A nanobody against bacterial thioredoxin

Target, bacterial thioredoxin: MKMVKYVESIDEFKEYVGSGKVVMDFYAEWCGPCKMLTPVLEEVSKKLEGQVRIVKCDIDKFPEIASAFKVMSVPTLIYFQDGKAITAMSGYMPEPQLLNWISEAQKKAA

Starting nanobody, numbered sequentially along the chain: QVQLVESGGGLVQVGGSLRLSCVVSGSDDDLFWVGWYRQAPGKRREMVADIFGPSLTTYAGSVKGRFTISRDNAKKTSYLQMNNVKPEDTGVYYCRLLDGREYWGQGTQVTVSS

Structure prediction before any mutation:
């Protein structure tokens, strides 16, 4: 299955971001731009299968996670590598820009 | 090479307090994911508390409100403040660091006497 994964617990969040390469999309159900970003994330997830995992975290369900990582607006994307938050981006972006952002984030982690 | 050394364990009376320390050497990085685990005789090692990222703290239900984890990245040290200890808190306490790899200390014994 190629679906974008969703955080369902704090322990699951830590498991997702604790190792490997992960883009975490912090979103809210009331957020229009977040809804526009979802299909873009699904396409990017397919293209990056086995390389970078795309995961979503609902800030209303997990306010303590959002607070800990200083998420101030939605959507906010944070790139994690091996448990460390490397860089963040706010707002909608189309697929080419998202792929480029992920590529640049990987270079920063190197 | 990364090494974790725990200290501060010992004998403590029920209701008393102890502060455990874990000094990390051999790492240039901040302690991004650091935690404390414990193992009682005949039981599996269990999570007690951890800090993930800048400030995300998690506690086992059995210690919430009594124990406090903290971290001093300048000293590369993690602390576990144990207050109002109970007999079931007896065990060997291990520091854990996850930083690309998993690292453990050798442990420090805490014994709660009645």
């Amino acid at each position: 299955m190629k679906m974008v994964k969703y955080v369902e617990s704090i322990d699951e969040f830590k498991e997702y971001v604790g190792s490997g390469k992960v883009v975490m999309d912090f979103y809210a159900e009331w957020c229009g731009p977040c809804k526009m970003l979802t299909p873009v994330l699904e396409e990017v997830s397919k293209k990056l299968e086995g390389q970078v995992r795309i995961v979503k975290c609902d800030i209303d369900k997990f306010p303590e996670i959002a607070s800990a990582f200083k998420v101030m607006s939605v959507p906010t994307l944070i790139y994690f590598q091996d448990g460390k938050a490397i860089t963040a981006m706010s707002g909608y972006m189309p697929e080419p820009q998202l792929l480029n952002w992920i590529s640049e984030a990987q270079k920063k982690a190197a | 090479q990364v090494q974790l050394v725990e200290s501060g364990g010992g004998l403590v009376q029920v209701g008393g307090s102890l502060r455990l320390s874990c000094v990390v050497s051999g790492s240039d990085d901040d302690l991004f994911w650091v935690g404390w685990y414990r193992q009682a005789p005949g039981k599996r090692r269990e999570m007690v508390a951890d800090i993930f990222g800048p400030s995300l703290t998690t506690y086992a239900g059995s210690v919430k409100g009594r124990f406090t984890i903290s971290r001093d990245n300048a000293k590369k040290t993690s602390y576990l403040q144990m207050n109002n200890v109970k007999p079931e808190d007896t065990g060997v306490y291990y520091c854990r660091l996850l930083d690309g790899r998993e690292y453990w200390g050798q442990g420090t014994q805490v014994t709660v006497s009645s």

All structures and effects on binding described here are computational predictions, not measurements.

1. The first mutant, F32Y with L56I, was predicted to leave binding unchanged, so the starting nanobody remained the parent. In CDR1, Y32 kept the phenylalanine's packing against target G83 and K84 and added a hydrogen bond to the A85 backbone. In CDR2, I56 still touched target I65 and A68 but traded F13 and E64 for F69. The new contacts brought no net advantage.

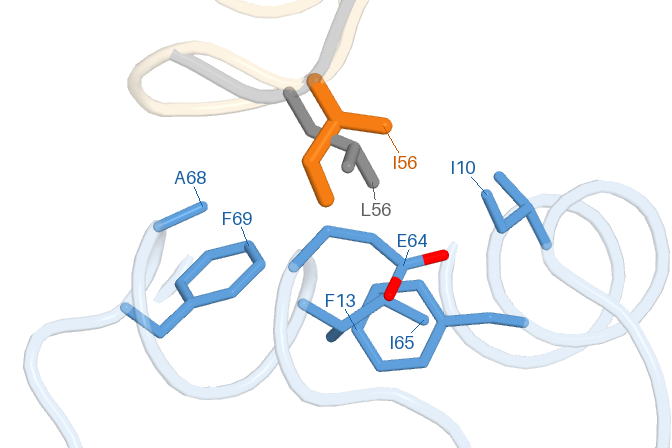
L56I near target I10, F13, E64, I65, A68 and F69, with the old side chain gray, the new one orange and target residues blue. Dashes in these pictures mark polar contacts in a single prediction; the description keeps to bonds found in a majority of the models.

2. Upon mutation of CDR2 to F52W and G53P, the complex was predicted to form far less readily. F52 had rested against target F13, K14, V17 and F69, while G53 only grazed F69. The mutant could not be placed reliably on the target. Either the bulky indole or proline's restriction of the backbone could have been responsible.

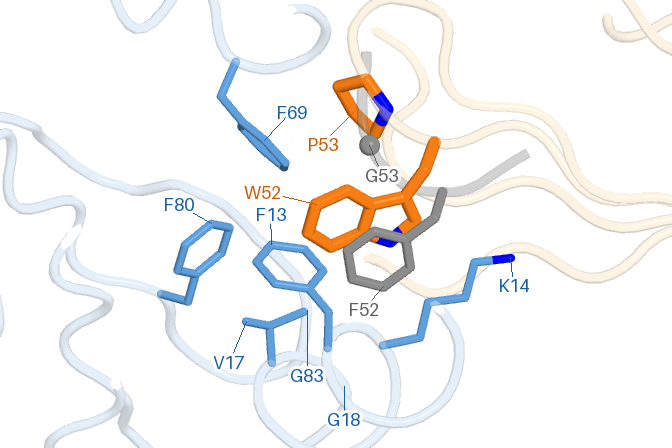
F52W and G53P near target F13, K14, V17, G18, F69, F80 and G83.

3. In the model, the D99T mutant looked neither better nor worse than the parent. D99 in CDR3 had formed a salt bridge with target K84, whereas the neutral threonine found no lasting partner. The bridge was apparently dispensable, perhaps because the binder's D29 also paired with that lysine.

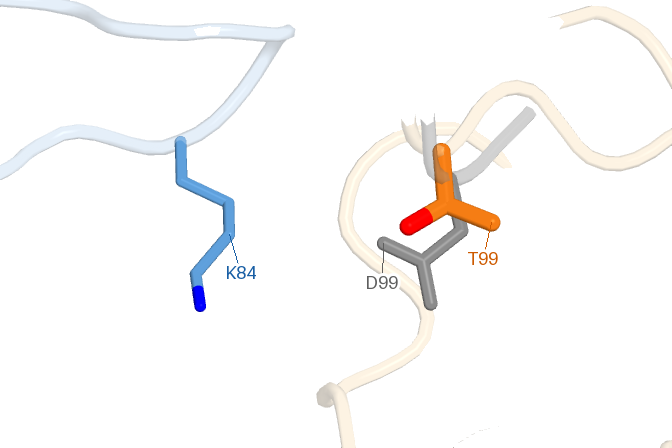
D99T beside target K84.

4. T58W was worth a look, because it severely impaired predicted binding. The CDR2 threonine had hydrogen-bonded to target K14, and with tryptophan there was no dependable binding mode. A large ring without the hydroxyl probably suited the lysine's surroundings poorly.

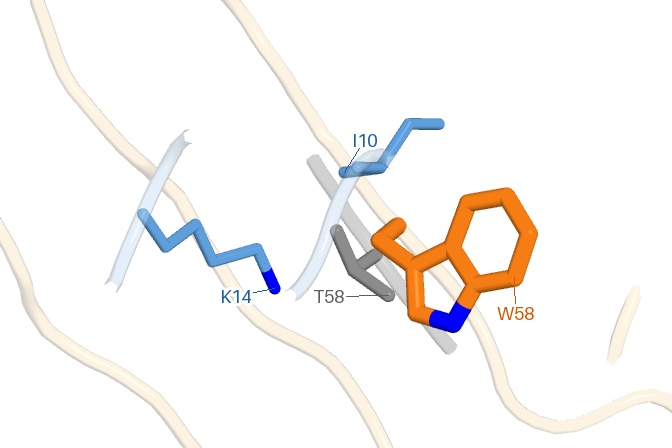
T58W beside target I10 and K14.

5. With F52Y, the modelled complex formed about as readily as the parent's. The tyrosine kept target F13, V17 and F69, lost K14, and reached F80 and G83, hydrogen-bonding to the G83 backbone. The site evidently had room for a hydroxyl, but the extra bond did not make a better design.

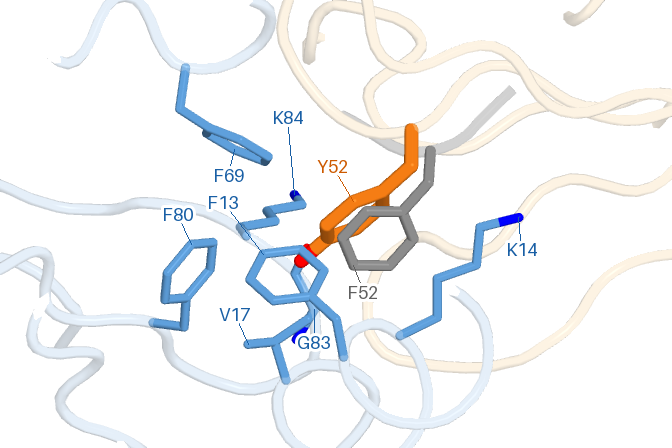
F52Y among target F13, K14, V17, F69, F80, G83 and K84.

6. The F32Y/D99E mutant looked level with the parent in predicted binding. This time Y32 packed only against target K84, and the binder's F52 picked up G83. E99 preserved the charge but not the salt bridge to K84, again suggesting that little depended on that pairing.

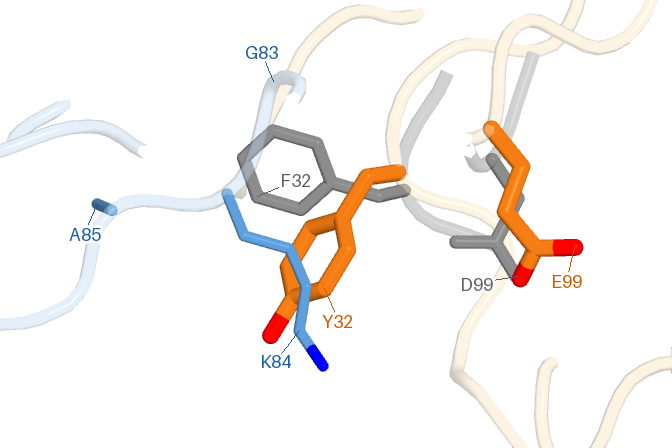
F32Y and D99E near target G83, K84 and A85.

7. G100I, in CDR3, greatly weakened predicted binding. The glycine had only brushed target D82, and the isoleucine mutant had no convincing placement. A branched hydrocarbon may have been unwelcome beside the carboxylate, or the loop may have needed a backbone shape that isoleucine resists.

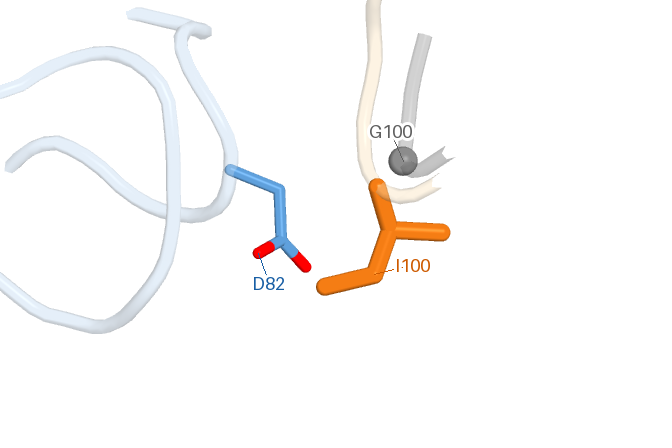
G100I beside target D82, with the mutant laid onto the parent's pose.

8. Upon the G100N mutation, the complex was expected to form as readily as before. Asparagine packed against target D82, where glycine had hardly made contact, so a side chain could fit here. Asparagine is polar and adopts glycine-like backbone angles more easily than most residues, and either property might explain the tolerance.

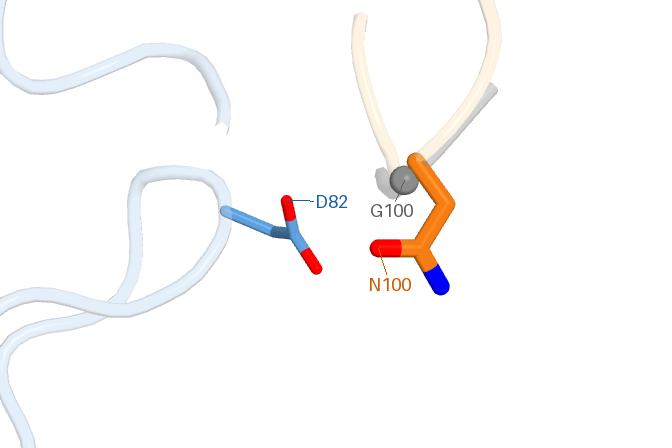
G100N beside target D82.

9. The D29G/D99N mutant looked comparable to the parent as a predicted binder. Both aspartates, in CDR1 and CDR3 respectively, had formed salt bridges with target K84. G29 made no persistent contact, while N99 held the lysine through a hydrogen bond. Charge pairing at K84 therefore seemed unnecessary, at least with a neutral partner available.

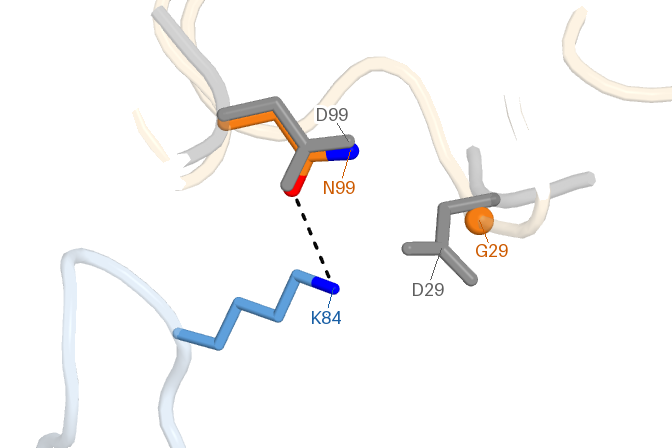
D29G and D99N near target K84.

10. F32D was worth a look, because it swapped a ring for a charge without moving predicted binding. Packing against target G83 and K84 gave way to a salt bridge with K84. This target loop seemed to accept either chemistry, and the parent stayed as it was.

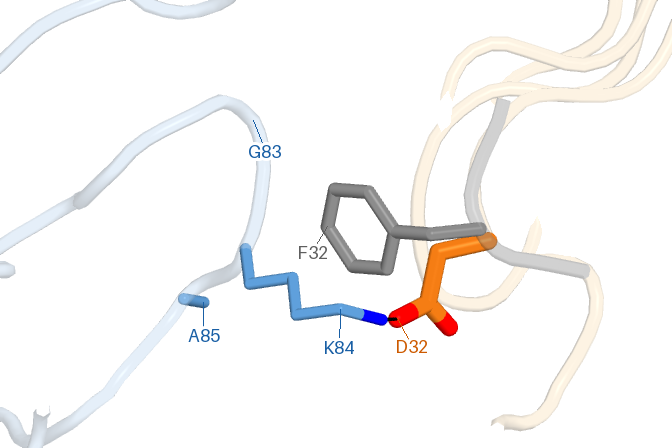
F32D near target G83, K84 and A85.

11. With L56V, the complex formed less readily in the prediction. Leucine had lain against target F13, E64, I65 and A68, and the valine mutant's position was uncertain. Since isoleucine had been tolerated alongside F32Y, the likely problem was valine's shorter reach toward this largely nonpolar patch, rather than its branching.

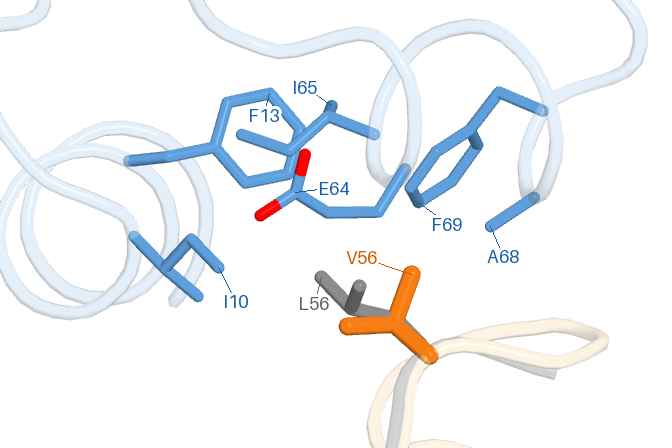
L56V near target I10, F13, E64, I65, A68 and F69, with the mutant laid onto the parent's pose.

12. The T58L mutant looked like a far worse binder than the parent in the model. Leucine could not replace threonine's hydrogen bond to target K14, and no reliable complex emerged. Together with T58W, this suggested a need for a small polar residue, although both replacements added bulk as well as removing the hydroxyl.

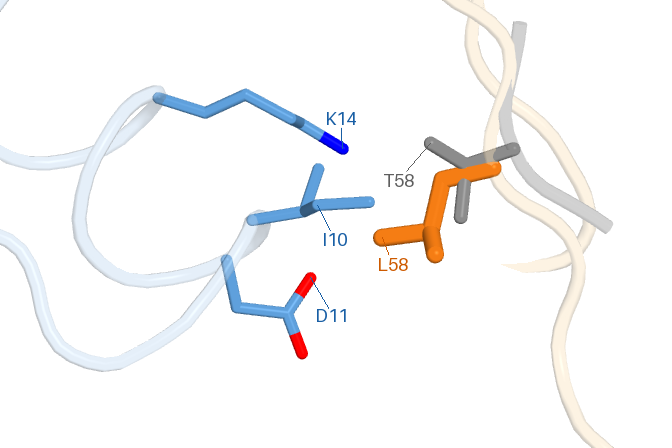
T58L near target I10, D11 and K14.

13. G100A impaired predicted binding, though less severely than G100I. A methyl group in place of the glycine that skimmed target D82 was enough to leave the binding mode in doubt. Size alone could not explain this, because the larger asparagine had been accepted. Polarity or backbone preference remained more plausible.

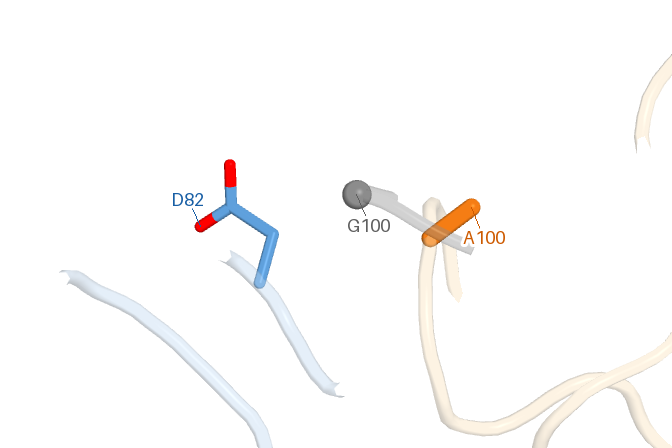
G100A beside target D82.

14. Upon F52I, the complex was predicted to form more readily, and this mutant became the parent. Of the ring's contacts with target F13, K14, V17 and F69, isoleucine retained only K14. However, the binder's F32 gained target F69 and A85, and its W33 gained V17. The smaller side chain may have let CDR1 settle closer, which neither phenylalanine nor tyrosine would have allowed.

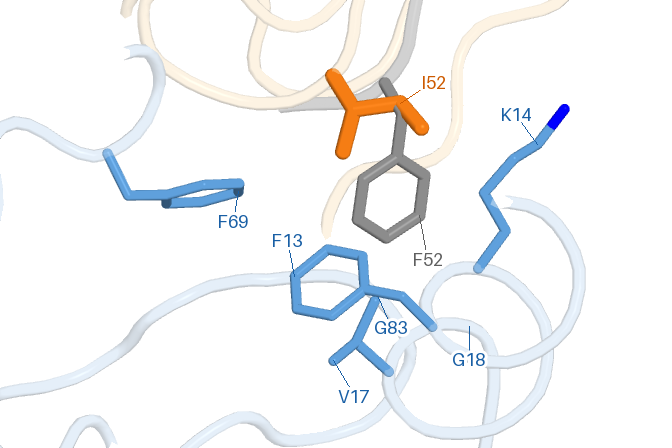
F52I among target F13, K14, V17, G18, F69 and G83.

15. The P54V mutant looked like a better binder than the new parent in the model, and was carried forward. The CDR2 proline had packed against target A68 and F69. Valine packed against A68 and K70 and made a backbone-to-backbone hydrogen bond with A68, while the binder's L56 gained target I10. Proline lacks an amide hydrogen and constrains the chain, so replacing it plausibly let the loop pair with the end of this helix.

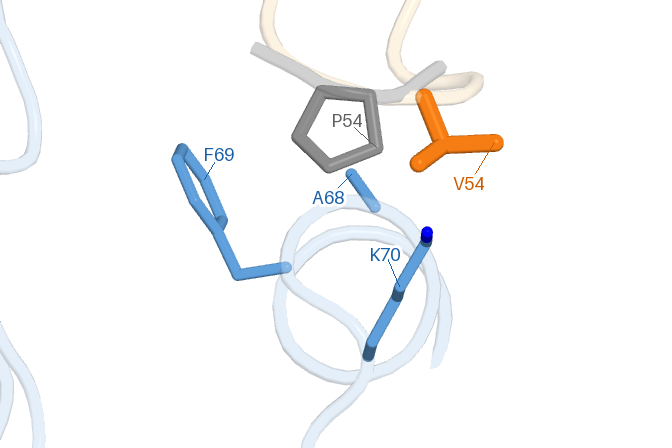
P54V beside target A68, F69 and K70.

16. F32D with V34I was worth a look, because it improved predicted binding, and both CDR1 mutations passed into the parent. F32 had packed against target F69, G83, K84 and A85, yet D32 made no stable contact, and neither did valine or isoleucine at 34. The contacts did not explain the gain. F32D alone had been neutral, but on a different parent, so neither mutation could be given the credit.

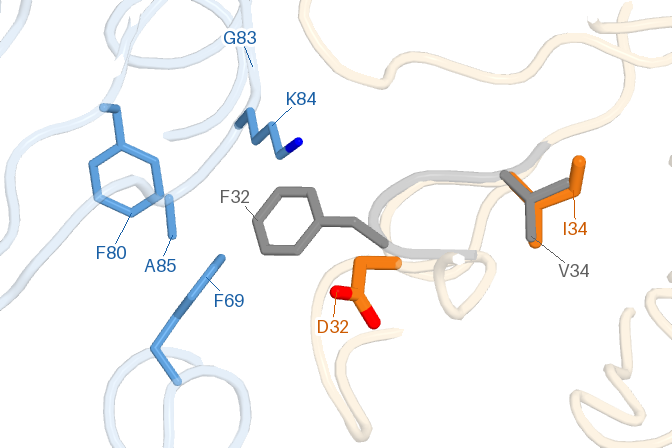
F32D and V34I near target F69, F80, G83, K84 and A85.

17. With L98F, the modelled complex formed far less readily, and the parent was retained. The CDR3 leucine had packed against target G18 and G83. Phenylalanine kept both and added D82, while the binder's L56 gained target F13. The added contacts did not account for the loss, though a rigid ring may have fitted poorly against the backbone exposed at these glycines.

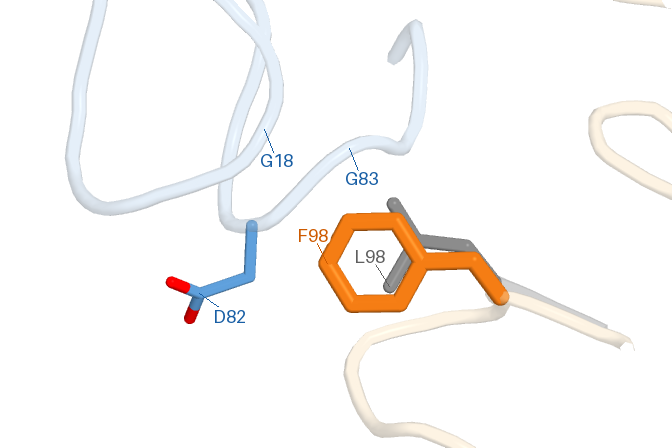
L98F beside target G18, D82 and G83.

The best design was mutant 16, which carried F32D, V34I, F52I and P54V. It had a confidently modelled interface and was predicted to bind far better than the starting nanobody.

Final sequence: QVQLVESGGGLVQVGGSLRLSCVVSGSDDDLDWIGWYRQAPGKRREMVADIIGVSLTTYAGSVKGRFTISRDNAKKTSYLQMNNVKPEDTGVYYCRLLDGREYWGQGTQVTVSS

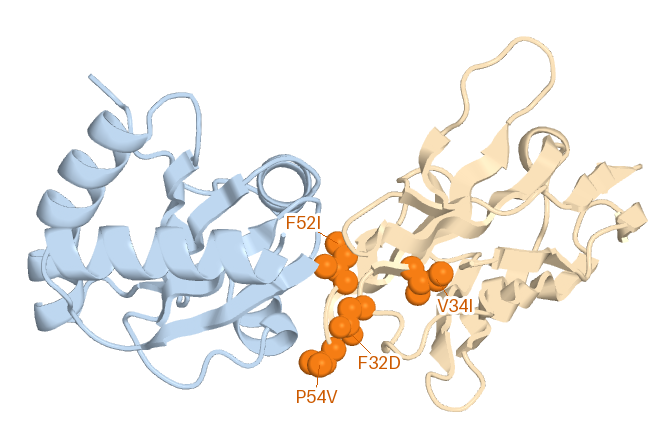
The final complex, with the target pale blue, the binder pale orange and side chains that differ from the start as orange spheres.

The predictions favored a binder that surrounded target K14, with a salt bridge from D50, a hydrogen bond from T58 and packing from W33 and I52. W33 also covered target V17, G18 and G83, although neither it nor D50 was varied. Along the neighboring helix, the preference was for medium-sized aliphatic residues: isoleucine at 52 against target F69, valine at 54 with its backbone bonded to A68, and a leucine-length side chain at 56 against I10 and E64.

In CDR3, the predictions favored leucine at 98 over target G18 and G83, and glycine at 100, whose backbone hydrogen-bonded to that of D82 in the final complex. Asparagine was also tolerated at 100. The salt bridges from D29 and D99 to target K84 persisted but appeared replaceable, and position 32 did not need to touch the target.

The changes to avoid, by these predictions, were bulky hydrophobic residues at 58, alanine or isoleucine at 100, valine at 56, phenylalanine at 98, and W52 combined with P53. Overall, the target seemed to favor compact side chains and a close backbone fit over simply adding contacts.